# Antibody Fv variants against a cation transporter

Target, a cation transporter or one domain of it: MPYSTIHDLPEPVRHVLPEHAQEIFKAAFNSAYSEYGSESTAMRVAWAAVKKKYMKNTEGHWVIHTQPKK

Starting Fv, heavy and light chains: VH: EVQLVESGGDLVKPGGSLKLSCAASGFTFSDYNMSWVRQTPDKRLEWVATINAVRGPTYYPDTVKGRFTISRDNAKNTLYLQMSSLKSEDTAMYYCTRIGSTGKYSTFAMDYWGQGTSVTVSS VL: NIMMTQSPSSLAVSAGEKVTMNCKSSQSLLDDEGVFNFLAWYQQKPGQSPKLLIYWGYIRQSGVPDRFTGSGSGTDFTLTISSVQTEDLAVYYCHQYLNDDSRTFGGGTKLEIK

Backbone model:
Amino acid sequence: MPYSTIHDLPEPVRHVLPEHAQEIFKAAFNSAYSEYGSESTAMRVAWAAVKKKYMKNTEGHWVIHTQPKK
Amino acid sequence: EVQLVESGGDLVKPGGSLKLSCAASGFTFSDYNMSWVRQTPDKRLEWVATINAVRGPTYYPDTVKGRFTISRDNAKNTLYLQMSSLKSEDTAMYYCTRIGSTGKYSTFAMDYWGQGTSVTVSS
Amino acid sequence: NIMMTQSPSSLAVSAGEKVTMNCKSSQSLLDDEGVFNFLAWYQQKPGQSPKLLIYWGYIRQSGVPDRFTGSGSGTDFTLTISSVQTEDLAVYYCHQYLNDDSRTFGGGTKLEIK
């Protein structure tokens, strides 16, 4: 398992994501890496998981969706 | 202390075969993806093979695909490279490398390199 | 296959000078969200194995001095040594690790100290 805690996540991720989004990223990355053994696939799955609840603002930081689907 | 020690390099004729070994210590070998990288006489670095720790998939560039096989024995903490159908362009120093694929601040880069073992393919 | 091009091929400087060397990739090394650059720098001193200096484009490996700085993004990357020391005599390689089936190196930049 590449990342045991969110503090083990790479600085680029820790810099742009709030803690809850970092937990989502970590869990999804580790799960996908365990399934596929691929860094690039695990990265893609982790971002997809974060995007279910967070969106990137104009400053490049991730914030919770303000308007979920109707 | 992480250590990687390669062995098995030799002088071989074209078309020959050779098996390289890399003894690993100072870390939990079974947790890490491992690679072989070679340095040709002109000092260029070429990635040769990777074996993943998870499920064990292997990857090769087209230049060696079908001729080289990377494998590992986790019980012996040893990485292998079986080379066959050797060509003169395979002449190089062969390095065992660890990919930082687990632990704190996983880098996914080649964070440790061995000292290398020399392979010469010549008539 | 992702081609990695380094420049200059060699340079010579006096101790204490600032050095900049460049690395270009034939395609972007960014992840889909533009957060990670899958780019590393290695140092190889004479008679030694390569040593990891920089990963993720800019993060220094443990034990690497502050004078080494990685910068750039996408296809254009720079390694800067702010005040060169005599022990920095080496060849410097950039390396991309974007996908599992391609891990290519640049041709290297040889740094000499006058």

The site spanned the target's N terminus (Pro2, Tyr3), the stretch from His7 to Val16, the helices and connecting loop from Phe29 to Lys51, and strand residues Lys56 and Trp62. Numbering is sequential along each chain, not by an antibody scheme. All structures and binding effects here came from computation, not experiment.

## The CDR-H3 and CDR-L1 contacts

The first variant combined heavy F108L with light F36Q and D100N. Heavy Phe108 had rested against target Pro2, Phe29, Tyr33 and Glu39, and light Phe36 against Pro10, Pro12, Val13 and Met43. Light Asp100 had hydrogen-bonded to target Ser38, near the like-charged Glu39. Predicted binding was far weaker than for the starting design, which remained the current lead. No reliable pose emerged, plausibly because two rings were stripped from largely nonpolar patches.

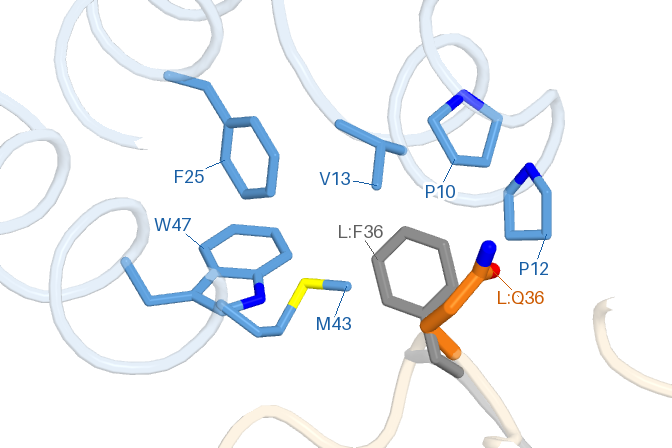
Light F36Q near target Pro10, Pro12, Val13 and Met43, with the old side chain gray, the new one orange and target residues blue. Throughout, dashed lines are the polar contacts of just the one model drawn; some don't hold up in repeat predictions, and the text doesn't count them.

Heavy V54K and S101T replaced a valine lying against target Gly37 and a serine grazing Pro2 and Tyr33. The pair was predicted to be neutral and was not kept. Heavy Thr101 settled against target Tyr33 while heavy Lys54 found no lasting partner, so a gain may have offset a loss.

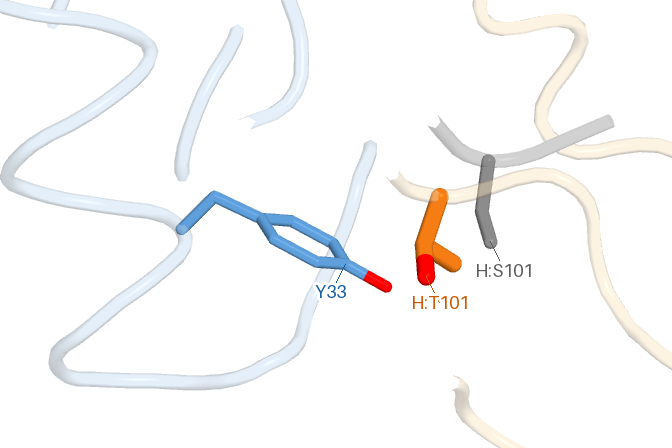
Heavy S101T beside target Tyr33.

Next came heavy S106T with light F36Y and R103N. Heavy Ser106 had bonded to the target's Pro2 backbone and touched Tyr3, light Phe36 had covered the Pro10–Val13 patch, and light Arg103 had formed a salt bridge with target Glu39. Predicted affinity fell sharply, and the model found no dependable pose. An added hydroxyl in a nonpolar patch, crowding by threonine or the lost charge could each have contributed.

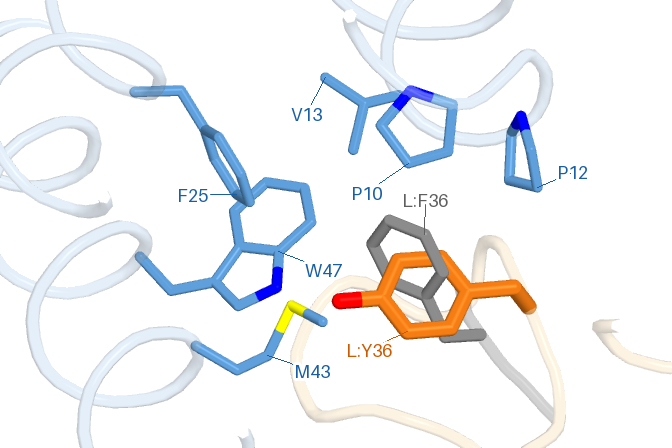
Light F36Y, overlaid on the earlier pose, near target Pro10, Pro12, Val13 and Met43.

Heavy F108E and light F36W changed both phenylalanines in their nonpolar patches, while light N99Y changed a residue with no steady target contact. The set was predicted to be strongly deleterious, and its placement was uncertain. Glutamate may have been repelled by target Glu39, and tryptophan may have been too large.

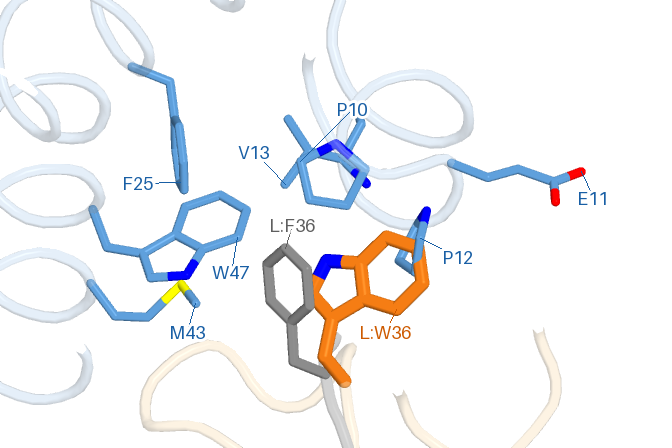
Light F36W, overlaid on the earlier pose, near target Pro10, Pro12, Val13 and Met43.

## Around target Tyr33 and Glu39

Heavy D31S, S101T and Y105N were tried together. Asp31 had no regular partner, Ser101 brushed target Pro2 and Tyr33, and Tyr105 lay against target Asp8, sharing a backbone hydrogen bond with it. Predicted binding was stronger, and this variant became the current lead. Heavy Thr101 now pressed against target Glu39, though heavy Ser31 and Asn105 held no steady contacts. Heavy Asn33 gained a hydrogen bond to target Glu39, and heavy Ser106 one to Tyr3, while light Arg103 lost its salt bridge. The heavy loops may have seated better, but no swap could be credited alone.

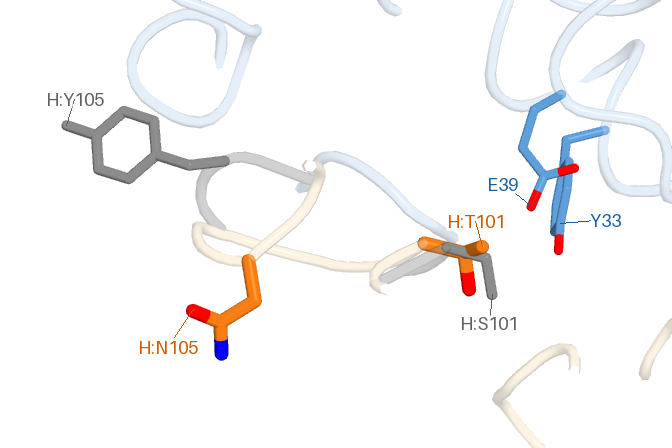
Heavy Y105N and S101T with target Tyr33 and Glu39, the old binder overlaid on the new pose.

Heavy N33S shortened a residue that hydrogen-bonded to target Tyr33 and Glu39, and light G34E altered one without a steady contact. Predicted affinity rose, and both swaps were carried forward. Heavy Ser33 kept only the Glu39 bond, and light Glu34 engaged nothing consistently, so the contacts did not explain the gain.

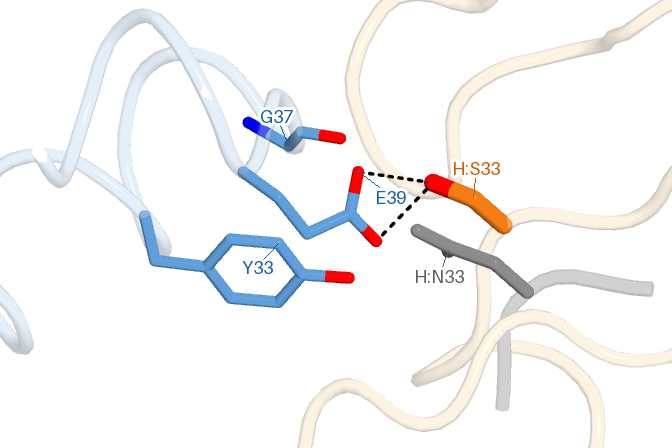
Heavy N33S near target Tyr33, Gly37 and Glu39.

Another variant carried heavy S31K and F108G with light F36V. Heavy Ser31 had no persistent contact, heavy Phe108 by now lay against target Phe29, Glu39 and Met43, and light Phe36 still covered Pro10, Pro12, Val13 and Met43. Predicted binding was much weaker. Heavy Lys31 and Gly108 made no steady contacts, and light Val36 only skimmed target Pro12 and Val13. New backbone bonds to target Asp8 and a salt bridge to Arg44 apparently could not replace the buried rings.

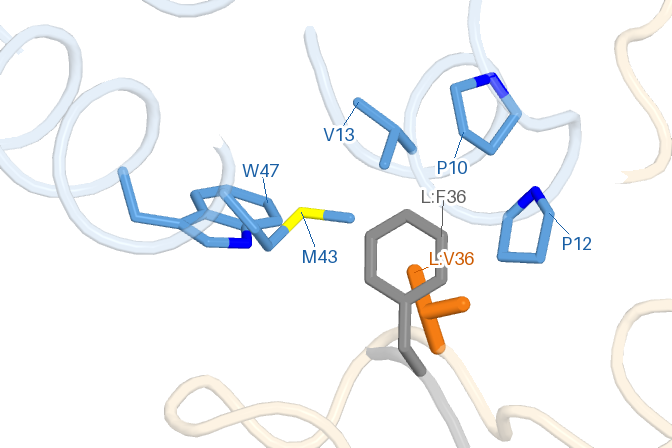
Light F36V near target Pro10, Pro12, Val13 and Met43.

## CDR-H2 and the target's Ser34–Ser40 stretch

Heavy V54I enlarged a valine touching target Ser34 and Gly37, and light F36E replaced the ring on the Pro10–Val13 patch. The combination was predicted to be highly deleterious and gave no trustworthy pose. Burying a carboxylate among nonpolar residues was the likelier cause, since charges are costly to remove from water.

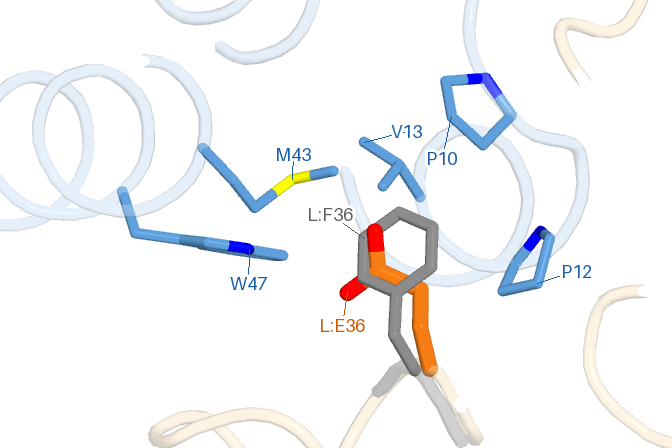
Light F36E near target Pro10, Pro12, Val13 and Met43.

Heavy N52H and V54K changed an asparagine resting on target Gly37 and the valine against Ser34 and Gly37. The pair was predicted to be beneficial and became the current lead. Heavy His52 lay against target Gly37 and Ser38 and hydrogen-bonded to Ser38, heavy Lys54 bonded to the Ser34 backbone, and heavy Ala53 gained a backbone bond with Gly37. Some hydrogen bonds elsewhere were lost, but polar partners seemed to suit this exposed backbone. V54K had earlier been part of a neutral pair, so any benefit from it may depend on its neighbors.

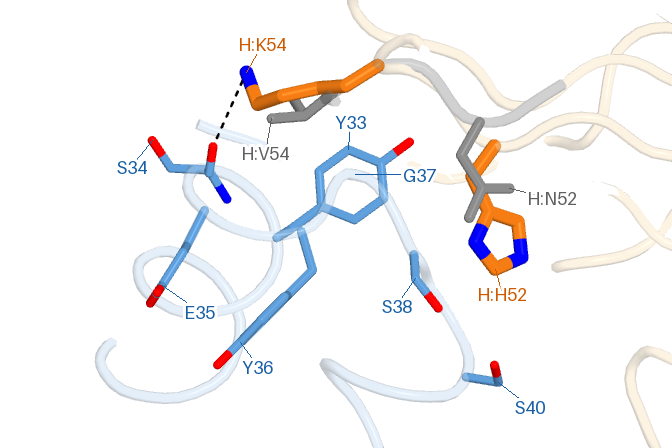
Heavy N52H and V54K along target Tyr33 to Ser40.

Heavy S33R replaced the serine bonded to target Glu39, alongside light F36E at the nonpolar patch. Predicted affinity dropped steeply, with no credible pose. Arginine could in principle pair with Glu39, but light F36E had already appeared in a similar collapse, so the arginine's own effect stayed unknown.

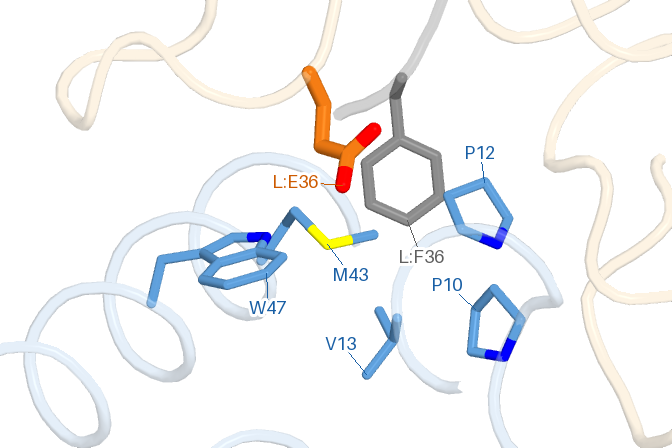
Light F36E with target Pro10, Pro12, Val13, Met43 and Trp47.

Heavy T102S was combined with light Y58K and D100L. The old residues had, respectively, touched target Pro2, leaned on Glu11 and hydrogen-bonded to Ser40. Predicted binding was far weaker. The pose shifted: heavy Ser102 and light Lys58 made only glancing contacts, light Leu100 lay against target Ser38, and heavy Ser33 and His52 lost their bonds to Glu39 and Ser38. Loosening several supports at once probably let the Fv slide.

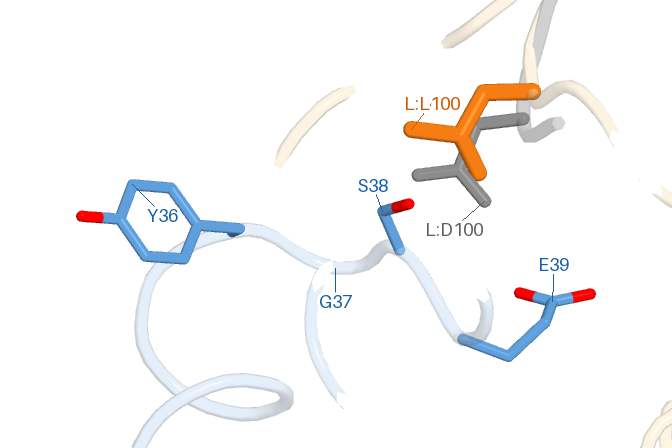
Light D100L near target Tyr36 to Glu39, the old binder overlaid on the new pose.

Heavy S33T added a methyl group to the serine bonded to target Glu39, and heavy I99G removed a side chain that just reached that glutamate. Predicted affinity rose, making this the current lead. Heavy Thr33 kept the bond and also nestled against Glu39, perhaps using room left by Gly99, which had no steady contact. Heavy Asn105 gained bonds to the backbone of target Asp8 and Glu11, while heavy His52 lost its bond to Ser38.

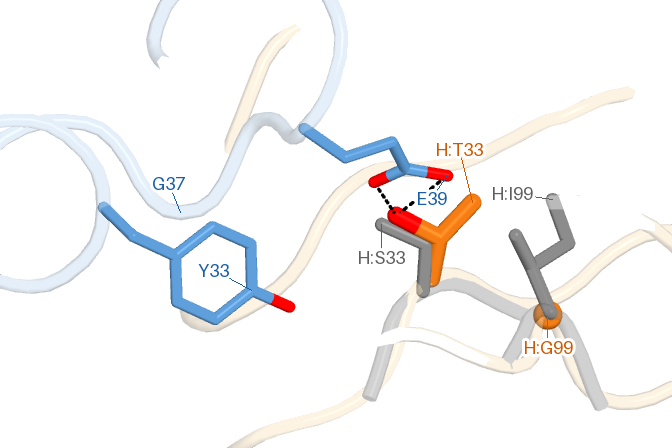
Heavy S33T and I99G near target Tyr33, Gly37 and Glu39.

## CDR-H3 and the target's N terminus

Heavy S106R replaced a serine that touched and hydrogen-bonded to target Tyr3, and light Y58A removed the ring against Glu11. The swaps were predicted to be strongly deleterious. Heavy Arg106 lay on target Pro2 and Tyr3 without the hydrogen bond, light Ala58 lost contact, and heavy Lys54 and Thr101 let go of Ser34 and Tyr33. Arginine's bulk may have displaced the heavy loops, though the missing tyrosine could matter as much.

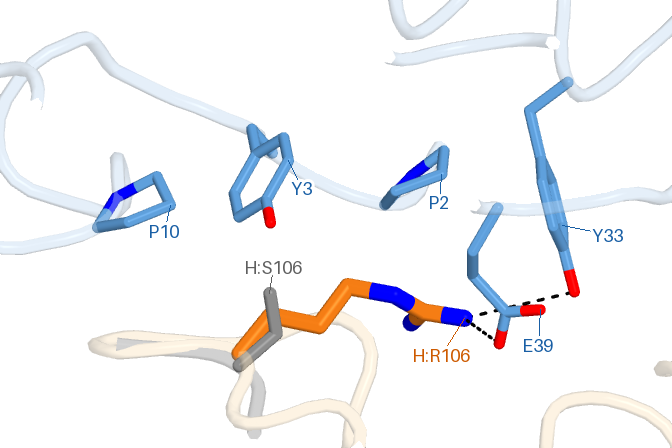
Heavy S106R near target Pro2, Tyr3, Pro10, Tyr33 and Glu39.

Heavy T101H and T102R enlarged two threonines, the first bonded to target Tyr33 and wedged against it and Glu39, the second touching Pro2. Predicted binding was weaker. Heavy His101 held no steady contact, and heavy Arg102 bonded to the backbone of target Met1. A bond to a probably mobile chain end seemed a poor exchange for the threonines' close fit.

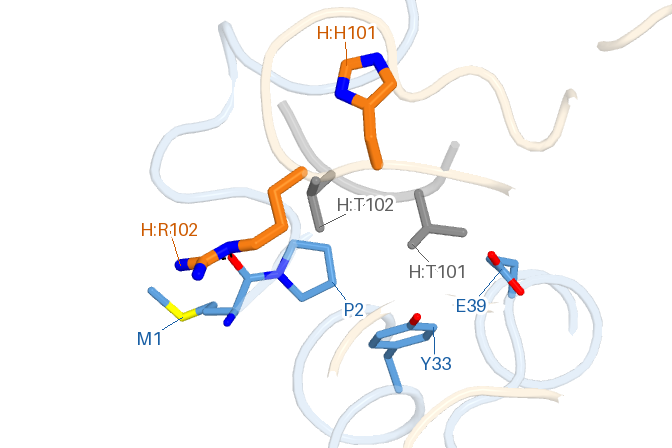
Heavy T101H and T102R near target Met1, Pro2, Tyr33 and Glu39.

Heavy K54R and F108L changed the lysine bonded to the target's Ser34 backbone and the ring against Phe29, Glu39 and Met43. Predicted affinity fell a long way. Heavy Arg54 found no stable partner, heavy Leu108 retained only Glu39, and heavy Thr101 and Asn105 lost hydrogen bonds. Leucine probably could not span the ring's footprint, although the swaps were not separated.

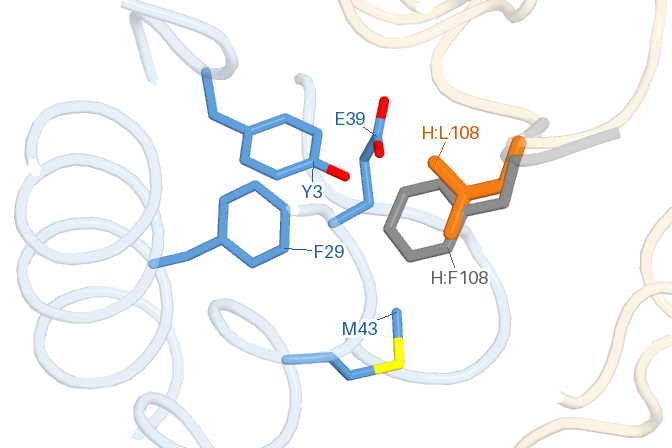
Heavy F108L near target Tyr3, Phe29, Glu39 and Met43.

## The assembled interface

The best design carried heavy D31S, N33T, N52H, V54K, I99G, S101T and Y105N, plus light G34E. Its predicted binding was far stronger than the starting design's, and its interface was modelled with confidence.

Final Fv: VH: EVQLVESGGDLVKPGGSLKLSCAASGFTFSSYTMSWVRQTPDKRLEWVATIHAKRGPTYYPDTVKGRFTISRDNAKNTLYLQMSSLKSEDTAMYYCTRGGTTGKNSTFAMDYWGQGTSVTVSS VL: NIMMTQSPSSLAVSAGEKVTMNCKSSQSLLDDEEVFNFLAWYQQKPGQSPKLLIYWGYIRQSGVPDRFTGSGSGTDFTLTISSVQTEDLAVYYCHQYLNDDSRTFGGGTKLEIK

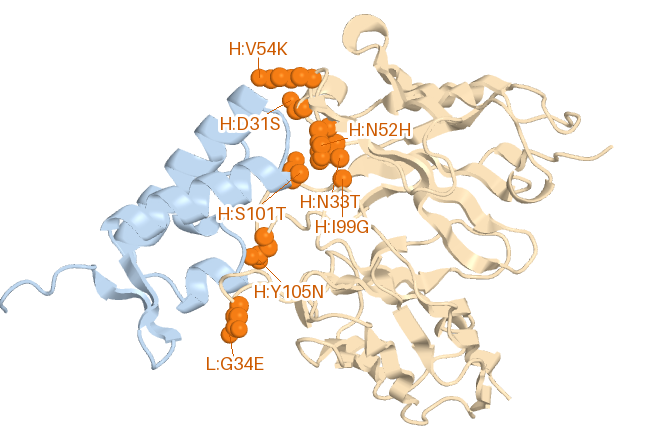
The final complex, target pale blue and binder pale orange, with side chains that differ from the start as orange spheres.

The predictions favored phenylalanine at light 36, over target Pro10, Pro12, Val13 and Met43, and at heavy 108, against Phe29, Glu39 and Met43. Every variant altering either fared far worse, though always with other swaps present. Light Val35 and Glu33, never varied, added packing on target Trp47, with Glu33 also forming a salt bridge to Lys51.

Around these anchors, the models preferred compact polar residues: threonine at heavy 33 and 101 for target Glu39 and Tyr33, threonine at heavy 102 for Pro2, asparagine at heavy 105 for Asp8, Glu11 and Arg14, and serine at heavy 106 for Tyr3. Heavy His52 and Lys54 suited the target's Ser34–Ser38 stretch as a pair. Light Tyr58 on target Glu11 and light Asp100 on Ser40 appeared worth keeping. The predictions argued against shrinking, enlarging or adding polarity to light Phe36, giving up the ring at heavy 108, and putting bulky side chains at heavy 101, 102 or 106.